Point mutants of a minibinder against a DUF5020 family protein

A phenylalanine at the very end of the chain marked the binding site on the target, a DUF5020 family protein. From there the site ran across strands bearing both hydrophobic and polar side chains, and took in a nonpolar N-terminal helix and several loops. All structures and outcomes described here were computed predictions, untested by experiment.

Target sequence: MFARVLGIMAMFLLGSIANAQSVEAYLGHKRAGVDLMWFKNVKNAQEQRTPFLFFSRTRSSTDYDNSPTAFGSTNAISYNFKNGLGLVVVGSFLNAGFTPKTGLQWVKMKDNFLFFGWLVADLTEKGSIETFGLFRYQPKINKKWKGFGQAELFPVYNPTTKTWNLTQRLRLGAKHRAWAVGLMMDLNQTGRDRLTQTNNWGGFLRYDF

Starting minibinder, 71 residues: GDDFDKADKIVEETKKKMEPIFLKAQIRFSELSFEAYEDGNDKELPDQVLKVQLDAIAEALKVIIKAAEDN

Predicted complex (target, then binder):
């Protein structure tokens, strides 16, 4: 298993040209966290772009008082048609274990915005249905500065337990070259019939590479 | 001179130095995750992942500082 995973990662490195990647740290009123995210268009040995897109994201967060560190590492590869619709396989490592998923993806990237999302089903006995959406908007303000806005939506439904886990992550700030800084708000709602909400708001610092 | 283009070039060179730092971290996350699940000893995994992330950030900051000093 270890050698197979390392071999898969090495193949993506050999065929990839760097696209937008980011590392973010945030300090909210209840939790702090770190988030490493990247999108890479897979290229062949002749440096030609293929329809394959690699997505990877690893997050860690912890409460300021005595909670265990929460973690997630999600990796996905997709085949994308010209209109942006695609097929995706997702593998997630979470505190609770490994979860393989598959389904549909949509991606659209322009100079000043990115849409990325999927609708996937958990391939294990648990059978959760998961939607993920990411919208990023970076309008030019002047010669030196861009705005930075990002919204993430992450609804998960488990039809076996009839429970929802809904997450919204918001970022609003300004970007200068590779750096972005601003305000963050993360919201989560969980439950079956009644949803219990938690929130975390504060500031973030992000570096795009 | 055209210092705007020079500054942009320095930023792009710095970005290229960042990629292998965080790529090593991503590989390390995968290694740690598979080892923990394979051994059934996953209680330390979240803290190990956070430490790898923070170490990579520290390394990246050294690269940024050196680029500023060399400029």
């Amino acid at each position: 298993m270890f050698a197979r995973v390392l071999g898969i990662m090495a193949m993506f490195l050999l065929g990839s040209i760097a696209n937008a990647q980011s590392v973010e740290a945030y300090l909210g009123h209840k939790r702090a966290g770190v988030d490493l995210m990247w999108f890479k268009n897979v290229k062949n040995a002749q440096e030609q772009r293929t329809p394959f897109l690699f997505f990877s994201r690893t997050r860690s967060s912890t409460d300021y008082d005595n909670s265990p560190t929460a973690f997630g590492s999600t990796n996905a590869i997709s085949y994308n048609f010209k209109n942006g619709l695609g097929l995706v396989v997702v593998g997630s490592f979470l505190n609770a274990g490994f979860t393989p998923k598959t389904g549909l993806q949509w991606v659209k990237m322009k100079d000043n915005f990115l849409f990325f999302g999927w609708l996937v089903a958990d391939l294990t006995e648990k059978g959760s249905i998961e939607t993920f959406g990411l919208f990023r908007y970076q309008p030019k303000i002047n010669k030196k500065w861009k705005g930075f806005g990002q919204a993430e939506l992450f609804p998960v439904y488990n039809p076996t337990t009839k429970t929802w886990n809904l997450t919204q992550r918001l970022r609003l700030g300004a970007k200068h070259r590779a750096w972005a800084v601003g305000l963050m708000m993360d919201l989560n709602q969980t439950g079956r019939d009644r949803l219990t909400q938690t929130n975390n708001w504060g500031g973030f610092l992000r570096y795009d590479f | 001179g055209d210092d705007f283009d020079k500054a942009d070039k320095i930023v792009e060179e710095t970005k290229k130095k960042m990629e292998p730092i965080f790529l090593k971290a991503q590989i390390r996350f995968s290694e740690l995750s598979f080892e923990a699940y394979e051994d059934g000893n996953d209680k330390e995994l979240p803290d190990q992942v956070l430490k790898v992330q923070l170490d990579a950030i520290a390394e990246a900051l050294k690269v940024i500082i050196k680029a500023a000093e060399d400029n």

The binder met the target with two helices. Each mutant was made from, and compared with, the reference, meaning the best design up to that point. The starting minibinder was the first reference.

(1) With E31->F swapped in, the design ended up a weaker predicted binder. Binder E31, in helix 1, had only grazed F2 and L6 of the target's helix. An aromatic ring might seem a natural partner for these nonpolar residues, but the mutant could not be placed reliably on the target, and the glutamate's faint contacts did not explain the loss. E31 was retained.

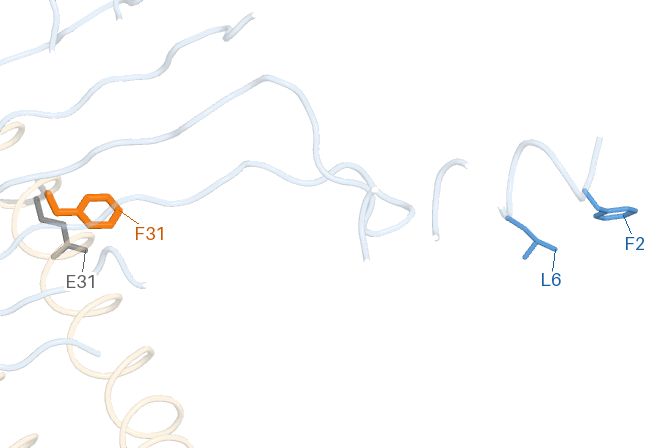
The E31->F site, with the old side chain in gray, the new one in orange, and target residues F2 and L6 in blue. Here and below, any dashes link polar atoms that lie close in one sampled model; the text goes by what most predictions agree on, which may be fewer bonds.

(2) F22->M was a large loss for predicted binding. In helix 1 of the reference, F22 rested against target V23, L36 and the terminal F209, whereas the mutant had no dependable binding mode. Methionine is also hydrophobic, but it is flexible and lacks a flat ring, so this patch probably required shape as well as nonpolar character. The mutation was dropped.

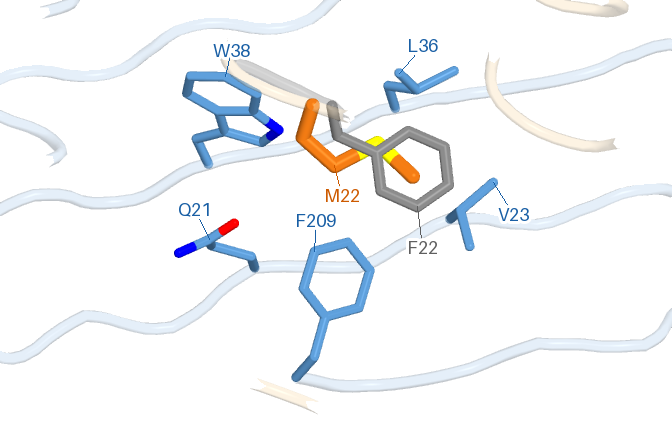
Binder F22->M, shown with target Q21, V23, L36, W38 and F209.

(3) Following F34->R, the binder was predicted to bind much more weakly. F34, farther along helix 1, had lain against V5 of the target's helix and F93 of its strands. No trustworthy complex was obtained with arginine, whose charge was probably ill suited to these nonpolar neighbors. The reference was unchanged.

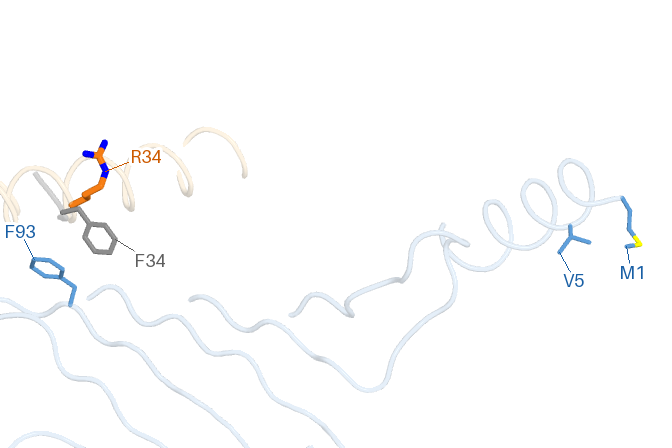
Binder F34->R, shown with target M1, V5 and F93.

(4) In comparison to the reference, the binder carrying F4->D showed a gain in predicted affinity. F4, near the start of helix 1, had made no lasting contact with the target, while the aspartate formed a salt bridge with K144 in a target loop. The gain plausibly came from exchanging an unused hydrophobic ring for a charge that complemented this basic edge of the site. This mutant became the reference.

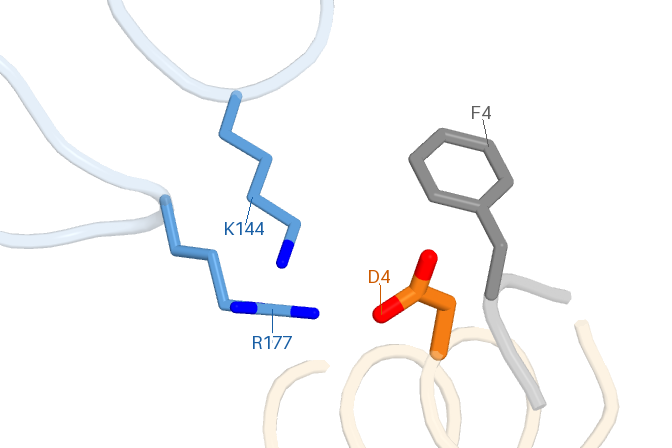
Binder F4->D, shown with target K144 and R177.

(5) The binder was altered by L45->F, and its modelled grip on the target was thereby loosened. Both the leucine and the phenylalanine leaned from helix 2 onto target F71, so the larger side chain found no new partner. Elsewhere, binder F34 lost its contact with target F93, suggesting that the added bulk disturbed the fit at this end of the interface. L45 was kept.

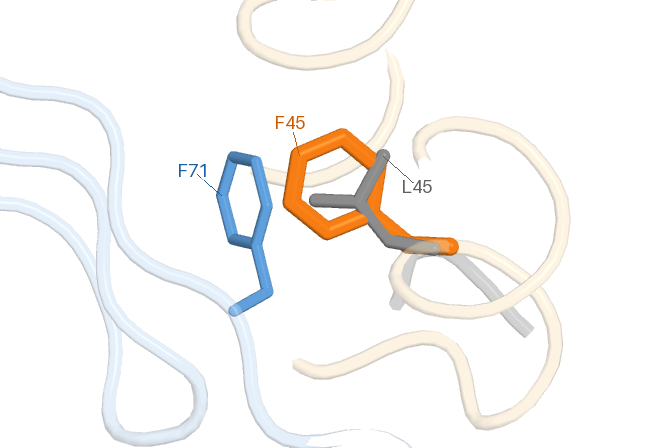
Binder L45->F, shown with target F71.

(6) Swapping in F22->Y gave a far weaker predicted binder. The phenylalanine had nestled among target V23, L36 and F209, and with tyrosine the binder's position became uncertain. Tyrosine adds only a hydroxyl group, so the patch may have offered neither room for it nor a hydrogen bond to repay its burial. F22 stayed.

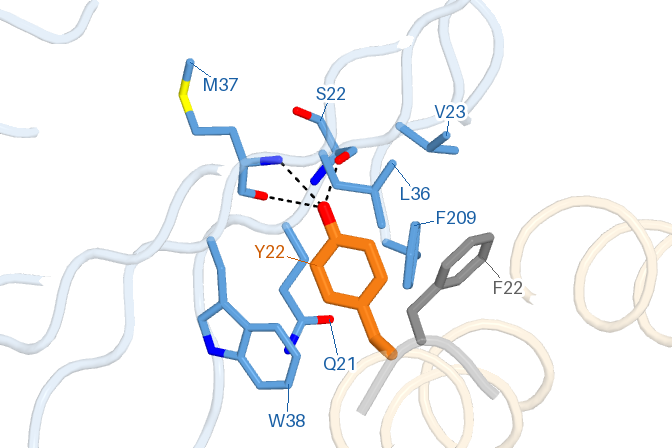
Binder F22->Y, shown with target residues including V23, L36, W38 and F209.

(7) Q53->L was about neutral for predicted binding. Q53, in helix 2, had touched target V34 and formed hydrogen bonds with target S60 and the backbone of T58. Leucine gave up those bonds and lay against target V34 and L36, while binder L23 lost contact with target L13. New nonpolar packing may have roughly offset these losses. The mutation was not carried forward.

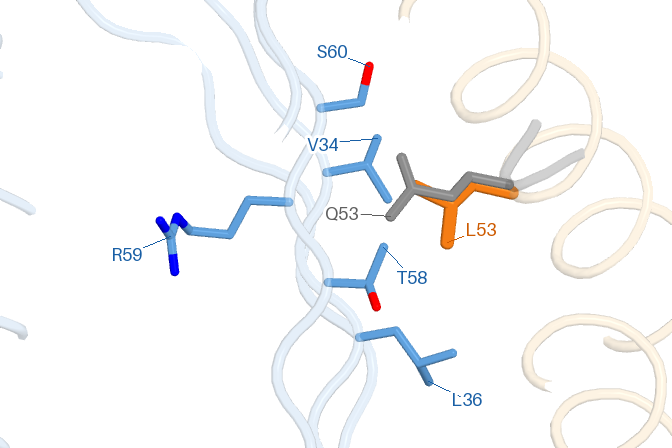
Binder Q53->L, shown with target V34, L36, T58, R59 and S60.

(8) Following A7->D, the binder was expected to bind about as strongly as before. A7, in helix 1, had scarcely reached target R177, whereas aspartate lay against it and formed a salt bridge. Binder L23 also gained contacts with target A10 and L14. R177 had been paired with binder D8 from the start, which may be why another acidic partner added little. The reference kept A7.

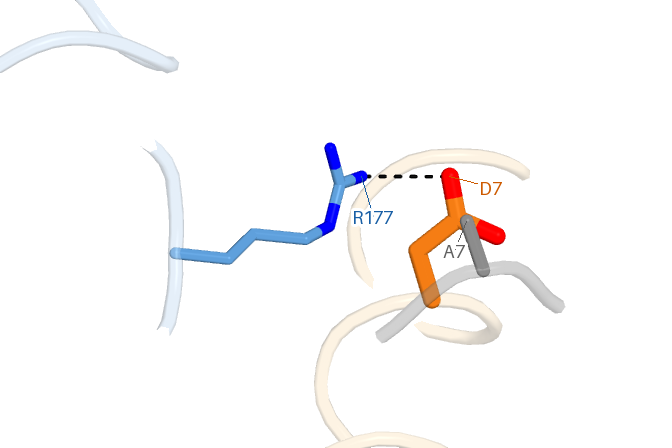
Binder A7->D, shown with target R177.

(9) Compared with the reference, the V11->Q mutant showed essentially no change in computed affinity. V11, in helix 1, had rested on target R177, while glutamine only brushed target R177 and A178. The valine's packing against this loop therefore appeared to contribute little. The mutation was not adopted.

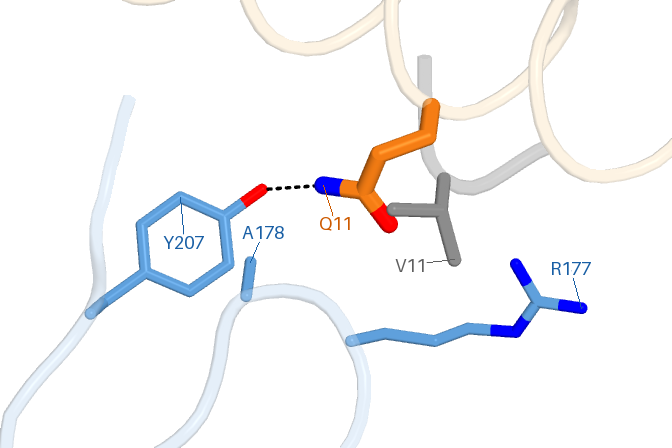
Binder V11->Q, shown with target R177, A178 and Y207.

(10) The binder was altered by K15->M, which greatly loosened its predicted grip. K15, in helix 1, had lain along target F209, and the mutant found no well-defined position on the target. Methionine can mimic the nonpolar stem of lysine, so packing alone did not explain the result. The positive charge may have mattered near the target's C-terminus, although no salt bridge was seen there. K15 was retained.

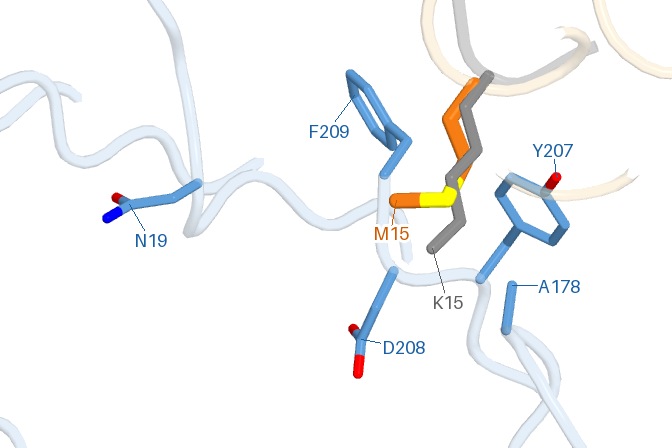
Binder K15->M, shown with target N19, A178, Y207, D208 and F209.

(11) With E19->F swapped in, the mutant was predicted to bind much like the reference. E19, in helix 1, had contacted target W38 and formed a salt bridge with target K40. Phenylalanine lost the charge pairing but spread over target I17, W38 and K40, apparently trading it for packing of similar worth. E19 remained in place.

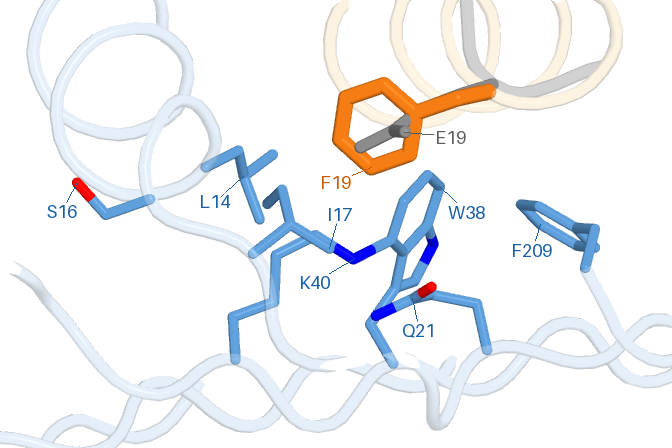
Binder E19->F, shown with target residues including I17, W38 and K40.

(12) S30->W was a large gain for predicted binding. The small serine in helix 1 had made only glancing contact with target V5. Tryptophan reached target F54, N75 and F93 and formed a hydrogen bond with N75, while binder Q26 gained a hydrogen bond to target W38. The indole probably filled vacant space, offering a broad ring to the aromatic residues and an NH group to the asparagine. This mutant, which also carried D4, became the reference.

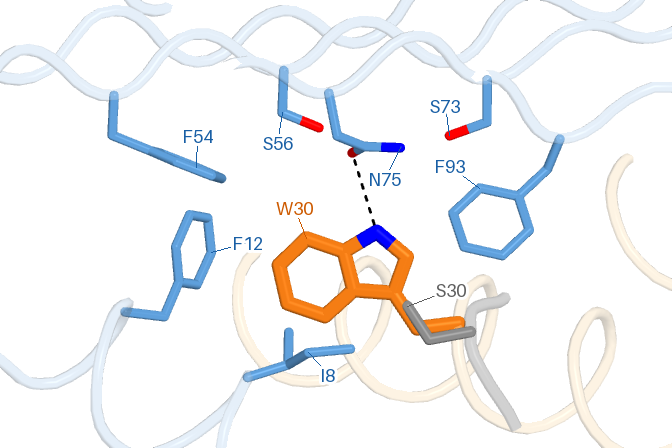
Binder S30->W, shown with target residues including F54, N75 and F93.

(13) Following F22->Q, the modelled binder bound far more weakly. In this reference F22 contacted target V23, L36, W38 and F209, and the glutamine mutant yielded no reliable complex. A polar amide is costly to bury among such residues. Together with the methionine and tyrosine mutants, this suggested a need for a side chain that was both aromatic and wholly nonpolar. F22 was again kept.

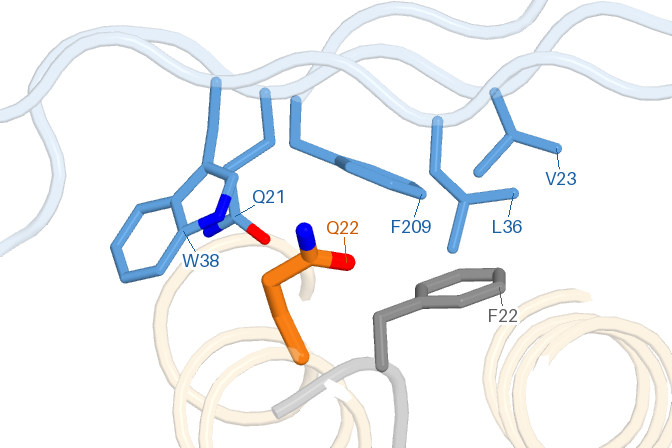
Binder F22->Q, shown with target Q21, V23, L36, W38 and F209.

(14) Relative to the reference, the binder carrying F29->I gained predicted affinity. F29, in helix 1, had touched target L36 and T58, and isoleucine kept only T58. Binder I27 and F34 gained contacts with A10 and M9, respectively, in the target's helix. Meanwhile binder L23 parted from target W38, and hydrogen bonds were lost from binder Q26 to target S56 and from binder Y37 to the backbone of target G97. The smaller side chain may have let the binder settle toward the target's helix, though these mixed changes gave no clear explanation. The mutant became the reference, with I29 joining D4 and W30.

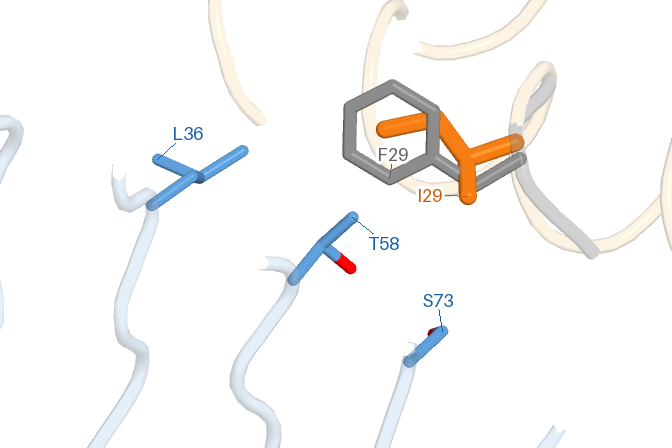
Binder F29->I, shown with target L36, T58 and S73.

(15) The binder was altered by I64->V, and its computed grip stayed about as it was. I64, in helix 2, had rested against target W179 and Y207, whereas the shorter valine reached only W179. Contact with Y207 from this position thus seemed dispensable. The reference kept I64.

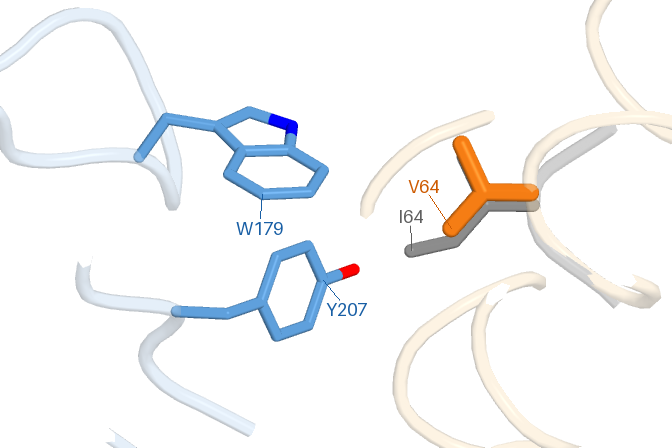
Binder I64->V, shown with target W179 and Y207.

(16) Swapping in W30->F produced a weaker predicted binder. In the current reference, W30 spanned target L6, M9 and L13 in the helix and F54 and N75 in the strands, with a hydrogen bond to N75. Phenylalanine contacted only target F93. Nearby, binder L23 exchanged target L14 for W38, and binder Q26 traded its contact with target L13 and hydrogen bond to W38 for hydrogen bonds to target S56 and T58. A smaller ring apparently could not stand in for the indole, although the effects of size and hydrogen bonding could not be separated. W30 was retained.

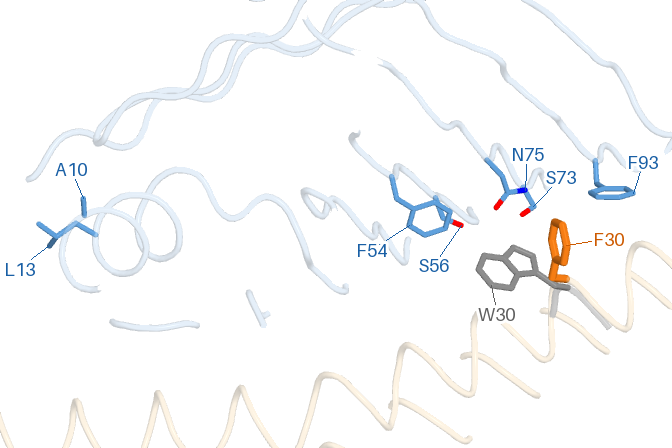
Binder W30->F, shown with target residues including L13, F54, N75 and F93.

(17) L50->Q was roughly binding-neutral in the prediction. L50, in helix 2, had lain against target S60 and T69. Glutamine preserved those contacts and added hydrogen bonds to target S60 and T62, while binder E19 lost its hydrogen bond to target Q21. The new bonds may have done little more than replace ones to water. The mutation was not carried forward.

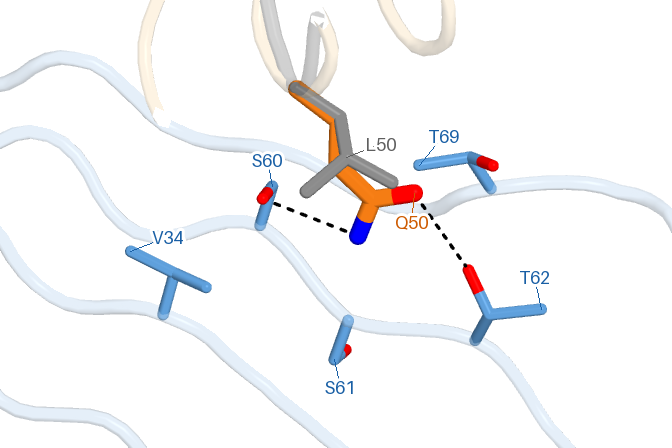
Binder L50->Q, shown with target V34, S60, S61, T62 and T69.

The best design overall carried F4->D, F29->I and S30->W. It was predicted to bind far better than the starting minibinder, and its interface was modelled with confidence.

Final sequence: GDDDDKADKIVEETKKKMEPIFLKAQIRIWELSFEAYEDGNDKELPDQVLKVQLDAIAEALKVIIKAAEDN

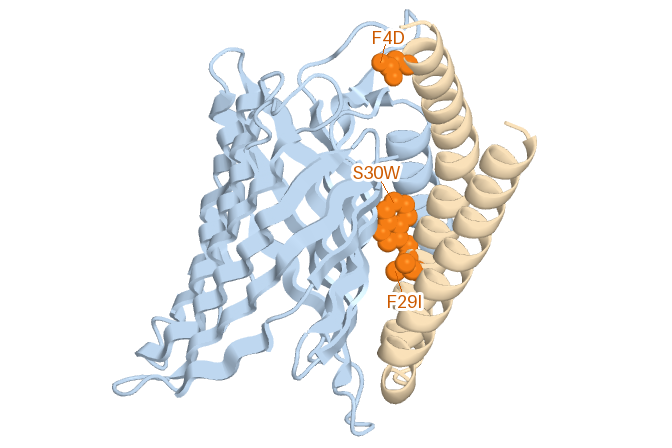
The whole final complex, with the target in pale blue, the binder in pale orange, and side chains that differ from the start as orange spheres.

For this target, the predictions favored an interface carried by aromatic residues along binder helix 1. Position 22 called for phenylalanine against target V23, L36, W38 and F209. Position 30 did best with tryptophan, which linked the target's helix to its strands and formed a hydrogen bond with target N75. Position 34 favored phenylalanine over arginine between the target's helix and F93. Around this core, the preferred binder residues were lysine at 15 beside target F209, and isoleucine at 29 and leucine at 45 rather than phenylalanine. Aspartate was favored at position 4 near the target's basic loop residues, pairing first with K144 and, in the final complex, with R177.

Predicted binding was largely indifferent to the substitutions tried at binder positions 7, 11, 19, 50, 53 and 64, even those that added a salt bridge or hydrogen bonds. The predictions disfavored phenylalanine at positions 30, 31 and 45, and weighed most heavily against replacing F22, putting arginine at position 34, or exchanging K15 for methionine.